Mutating a Minibinder Against a YlbF Family Regulator

The target is a YlbF family regulator from Archaeoglobaceae.

Target sequence: MNDVIRQKAVDLAKSIAESEEYKEFVSTEEVLKQDELAQSLLIEFQEKQQEFISKQLMGEMDEALLDSLTSLQNRLNELDSVKNFMEAYTKLVNLLGEVGDLISQELDFDFGEVYRS

Starting binder sequence: SRSSDLFRLALNLEAFEIYRAGRRAVEEGDSGFSEDDVFELWREFRESLENEESLSTALRELREFKRAVEERRR

Folding the sequences together gives this model.
């Protein structure tokens, strides 16, 4: 990577790091990390998802597990730490998509990159 | 890293909402997909997220999963 491209990439990253979207994401991430109930529910959610998928691959659609997953998601969505993090996550992803779109437009390159919604 | 882990968890929450919406559309007769089709799309995304080091690929696949479910609702 030549020095000009490197410097421009660094400057872009610094501007993104100063954005309200990035600051809110970092702030909400810290709050979520410290919420022990949220962390416990997220772990359980991931474990039950894997169990449900494994059973369905063996031909068993476990309705009780699906209900449990739905209940866990509802509980997670009611926690302010999770709600605020998910909102900040969405805003940051949208910002990154806008940046990627501008780069694609300038290069006349294939759109459909991950940052496009 | 820790930030990457929470980002992946956010993707998992969003993916489960898409899966639930797809199942609902199938149950209501609003989809050209079967329940197995919606499950397979969801499972493929989940495997990509677990095995892929690239968050950009995971985001693209989530968007493709959502689009696939939504196109069949019309």
């Amino acid at each position: 990577m030549n020095d000009v491209i490197r410097q421009k990439a660094v400057d872009l990253a610094k501007s993104i790091a100063e954005s309200e979207e990035y600051k809110e994401f970092v702030s909400t991430e810290e709050v979520l990390k410290q919420d022990e109930l949220a962390q416990s529910l997220l772990i359980e959610f991931q474990e039950k998802q894997q169990e449900f998928i494994s059973k369905q691959l063996m031909g068993e659609m476990d309705e009780a597990l699906l209900d449990s997953l739905t209940s866990l998601q509802n509980r997670l969505n009611e926690l302010d730490s999770v709600k605020n993090f998910m909102e900040a996550y969405t805003k940051l992803v949208n910002l990154l998509g806008e940046v990627g779109d501008l780069i694609s437009q300038e290069l006349d390159f294939d759109f459909g990159e991950v940052y496009r919604s | 890293s820790r930030s990457s882990d929470l980002f992946r968890l956010a993707l998992n929450l969003e993916a489960f909402e898409i899966y639930r919406a797809g199942r609902r559309a199938v149950e209501e007769g609003d989809s050209g997909f079967s329940e197995d089709d919606v499950f397979e799309l969801w499972r493929e995304f989940r495997e990509s997220l677990e095995n892929e080091e690239s968050l950009s690929t995971a985001l693209r696949e989530l968007r493709e999963f959502k689009r696939a479910v939504e196109e069949r609702r019309r």

All structures and binding outcomes described here are computational predictions, computed rather than measured in experiments.

The first variant combines the binder mutations L6F, F16I, E17Q and F39K, and is expected to reduce affinity sharply. In the starting design, F16 on helix 1 lies against target F45, L66, L69 and Q73, and F39 on helix 2 against target I53, Q56 and L57. Removing both rings may cost too much nonpolar contact, but no reliable complex emerges to show this.

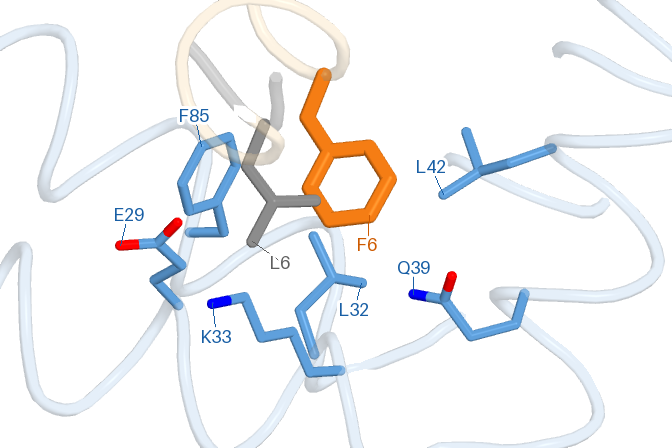
L6F near target E29, K33 and F85, with the old side chain gray, the new one orange and target residues blue. Here and below, any dashes link polar atoms that lie close in one sampled model; some don't hold up in repeat predictions, and the text doesn't count them.

F16L, Y19L, S56Q and R63Q are strongly disfavored by the calculation. Binder F16 is again replaced, along with Y19, which rests on target F52. The binder's placement is too uncertain for new contacts to be read.

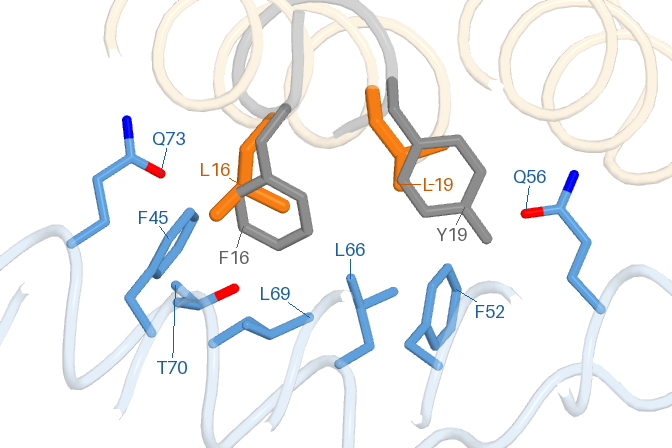
F16L and Y19L near target F45, F52 and L69.

D37E, L41R, R46K and R63A leave predicted affinity about the same. Binder positions 37 and 41 make no lasting target contact, and lysine at 46 preserves arginine's hydrogen bond to target Q49 and its packing on I53. The starting design is retained.

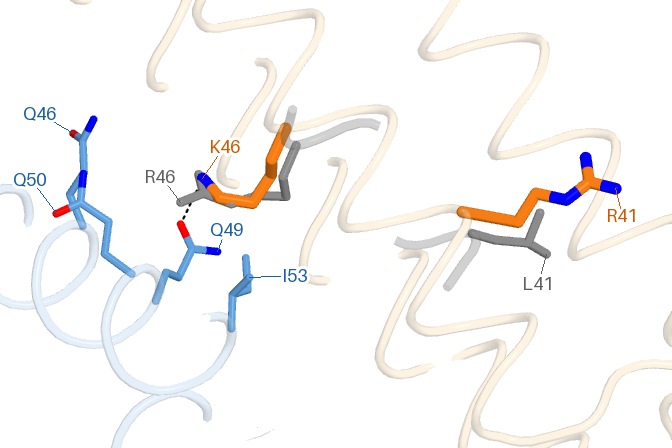
R46K and L41R, with target Q49 and I53.

S3N, F7L, A10E and R43K are computed to be unfavorable. Binder position 3 loses its hydrogen bond to target E29, and positions 7 and 43 lose target V93 and I53, respectively. Glutamate at 10 puts a charge against nonpolar target F85 and M86, a plausible further cost.

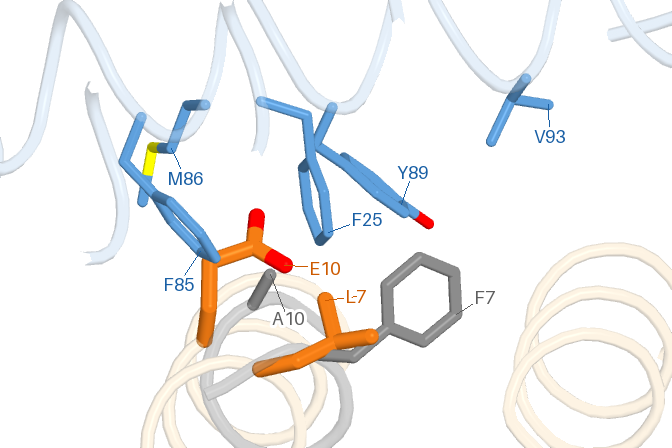
A10E and F7L near target F85, M86 and Y89.

The calculation disfavors F16L, R46N, R60N and R63M. Leucine at binder position 16 still meets target F45, L69 and Q73 but falls short of L66, suggesting that it fills this site less well. Binder E35 also comes near target E63, pairing like charges.

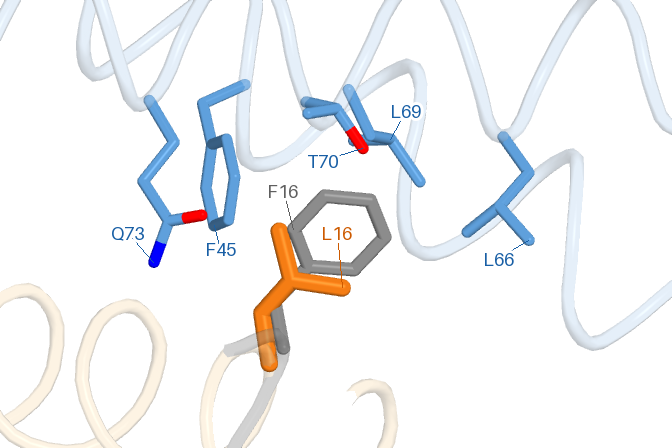
F16L among target F45, L66, L69 and Q73.

L9N, F39Q, S56L and R60E make little computed difference and are set aside. Binder position 9 loosens from target L42, and glutamine at 39 trades the ring's packing for a hydrogen bond to target Q56. New bonds from binder R20 to target N74 and binder W42 to target Q56 may offset the losses.

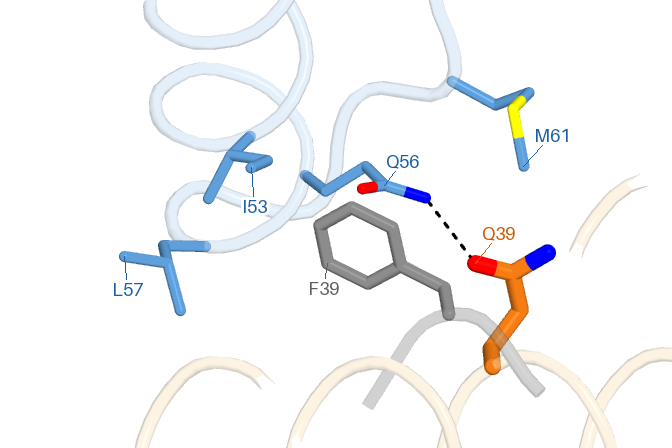
F39Q beside target I53, Q56 and L57.

A large drop in affinity is expected from F7V, L13I, F16N and R67S. The original binder F7 covers target Y89 and V93, while L13 and F16 share target F45. Reshaping all three may undermine the nonpolar face of helix 1, though the model finds no dependable arrangement to inspect.

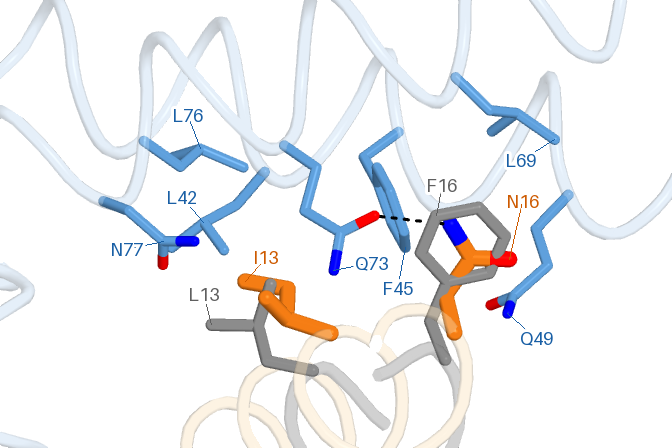
L13I and F16N near target F45, L69 and Q73.

L6M, L13A, E17L and R46Q are expected to reduce affinity. Methionine at binder position 6 leaves target E29, K33 and F85 for L32 and Q39. Alanine at 13 keeps target F45 but loses M86 and the backbone hydrogen bond to Q73, so it is probably too small here.

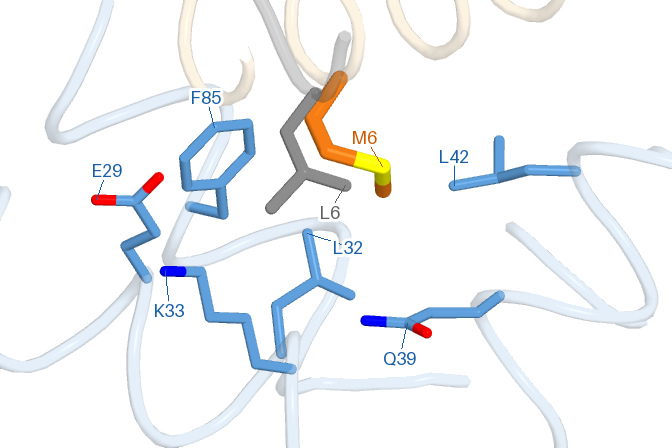
L6M among target L32, Q39 and F85.

L11H, L55I, L59F and R67H are computed to be unfavorable. Histidine at binder position 11 hydrogen bonds to target Y89, and phenylalanine at 59, on helix 3, spreads across target Y89, V93 and L96. Binder F7 loses target V93, but the contacts do not otherwise explain the decline.

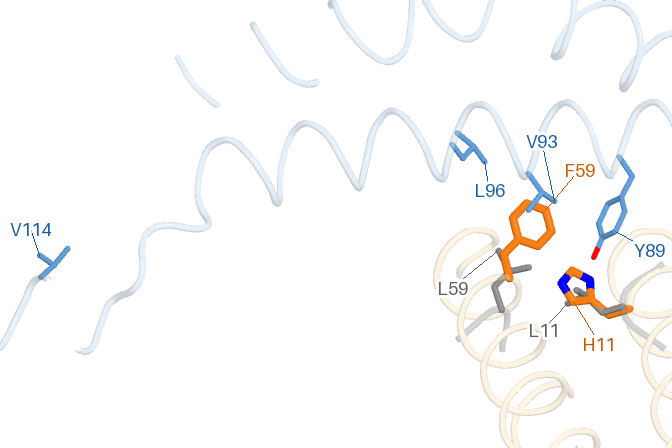
L59F and L11H near target Y89, V93 and L96.

L6A, E27R, R46Q and E64R are expected to enhance affinity, and all four are carried forward in the best design so far. Alanine at binder position 6 keeps target E29 and F85 and exchanges K33 for F25. Binder F7 gains target L92, L9 gains target F85, and N12 bonds to target Q49, which position 46 releases. The smaller residue may let helix 1 settle closer, although the charge reversals at 27 and 64, which lack steady target contacts, could also contribute.

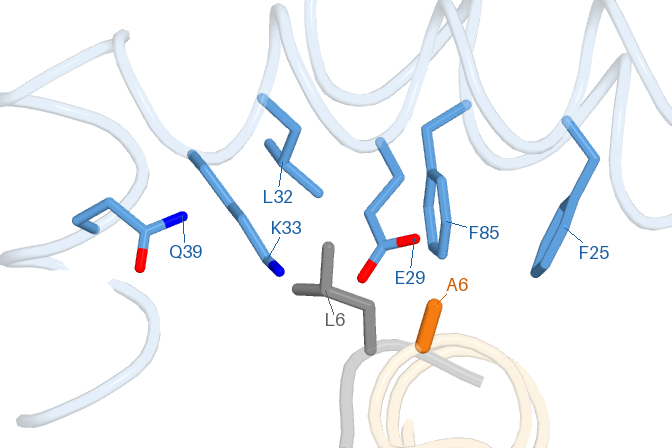
L6A near target F25, E29 and F85.

Against this new baseline, F16M, R20N, F39M and L59Q are strongly disfavored by the calculation. Methionine at binder position 16 misses target L66 and T70, and at 39 it gives up target I53 and L57 while gaining M61. Flexible chains seem to cover these surfaces less well than rings. Asparagine at 20 bonds to target T70 and Q73 but no longer to N74.

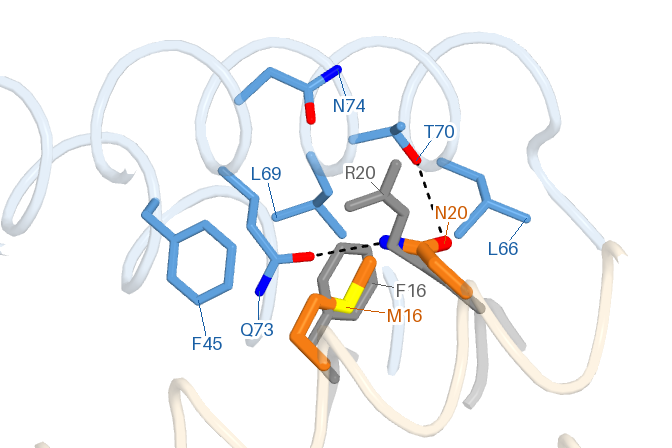
F16M and R20N near target F45, T70, Q73 and N74.

F7L, N12D, E17R and Q46E are computed to be roughly neutral and are not kept. Leucine at binder position 7 retains only target Y89, and position 17 loses its bond to target N77. Hydrogen bonds from binder D12 to target Q46 and binder E46 to target Q49 may compensate.

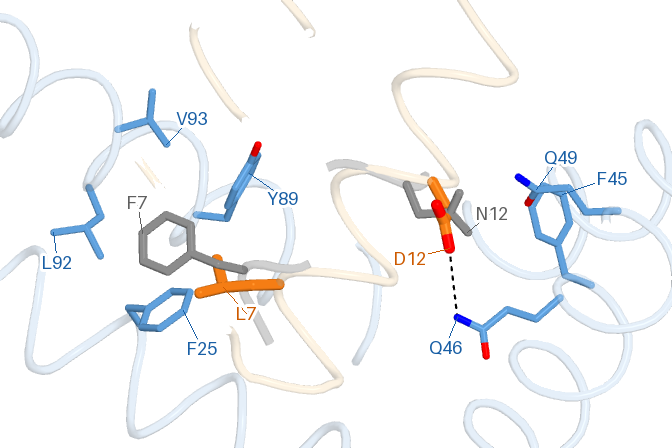
F7L and N12D near target Y89, Q46 and Q49.

The calculation disfavors E14A, R27H, D36F and R63I. Alanine at binder position 14 cannot hydrogen bond to target Y89 as glutamate does. Isoleucine at 63 meets target V93 where arginine met R116, and binder A6 loses its packing, which suggests that the binder has shifted.

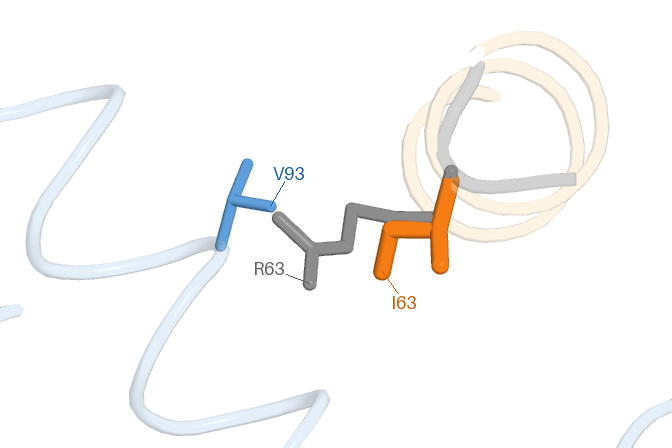
R63I beside target V93, with the old binder laid onto the new pose.

L9F, A10R, L11Q and L59V are expected to reduce affinity. Phenylalanine at binder position 9 gains target L76, V82 and M86 but leaves F85, and valine at 59 loses target V93 and Y115. Arginine at 10 brings bulk and charge to target F85, M86 and Y89, a patch that probably suits alanine better.

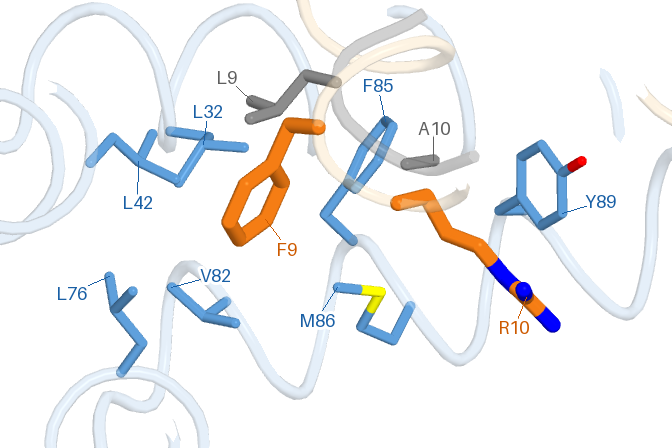
L9F and A10R near target L42, F85, M86 and Y89.

F7Y, F16W, L59M and L62A are computed to be highly unfavorable. Tyrosine at binder position 7 loses target V93. Tryptophan at 16 reaches target F52 but abandons L66 and T70, and binder R20 loses its bond to target N74. Shape, and not just size, appears to matter at 16.

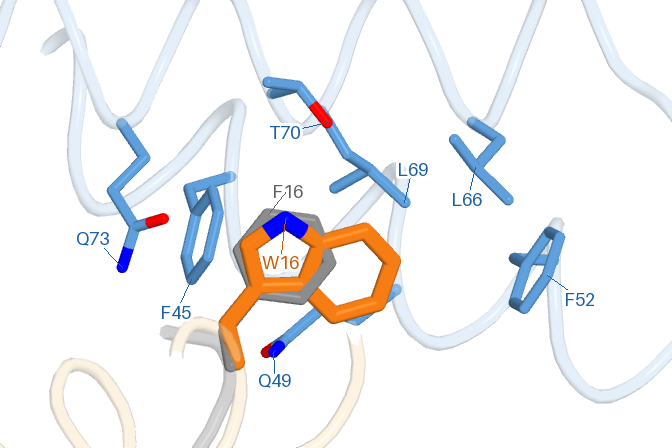
F16W among target F45, F52, L66 and T70.

A10Q, R20D, F39L and R43E are expected to reduce affinity greatly. Glutamine at binder position 10 loses target Y89, and leucine at 39 keeps only target Q56. The short aspartate at 20 makes none of arginine's contacts with target T70, Q73 and N74, a likely part of the penalty.

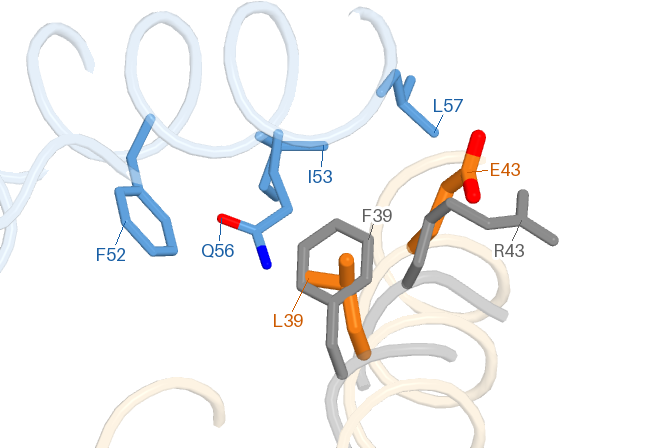
F39L and R43E near target F52, I53, Q56 and L57.

S3V, F7L, L11A and R72S are favored by the calculation and are all kept. Valine at binder position 3 packs on target Y22, where serine had no stable partner, and binder R2 forms a salt bridge with target E29. Leucine at 7 holds target F25 and Y89 but releases L92 and V93, while alanine at 11 only grazes target Y89. Since F7L also appears in neutral and unfavorable variants, the gain more plausibly comes from the start of helix 1, though no variant isolates it.

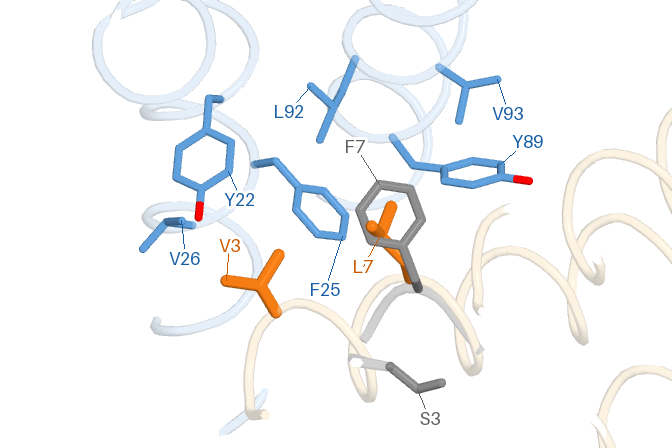
F7L and S3V near target Y22, F25 and Y89.

This variant is the best overall and is computed to be far more favorable than the start, with a confidently modelled interface. It carries S3V, L6A, F7L, L11A, E27R, R46Q, E64R and R72S.

Final binder sequence: SRVSDALRLAANLEAFEIYRAGRRAVREGDSGFSEDDVFELWREFQESLENEESLSTALRELRRFKRAVEESRR

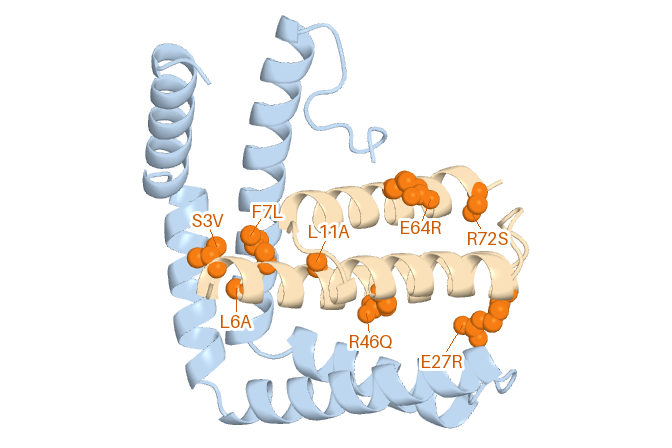
The final complex, with the target pale blue, the binder pale orange and side chains that differ from the start as orange spheres.

The predictions favor a binder whose helix 1 presents a closely fitted nonpolar face, though the grouped mutations make each preference an inference. Binder F16 suits the site around target F45, L66 and L69, and L13 bridges target L42, F45 and M86. Alanines at binder positions 6 and 10 fit near target F85, with valine at 3 on target Y22 and leucine at 7 on target F25 and Y89. On helix 2, binder F39 and W42 cover target F52 and I53, although glutamine at 39 is tolerated in one combination.

Polar side chains complete the modelled interface: binder R20 bonds to target Q73 and N74, binder E14 to target Y89, and binder R2 and R23 pair with target E29 and E63. The calculations argue against replacing binder F16 or L13, shortening R20, enlarging position 6, or putting large polar residues at 10. Every variant that changes binder L59 is also disfavored, although its contacts leave the reason unclear.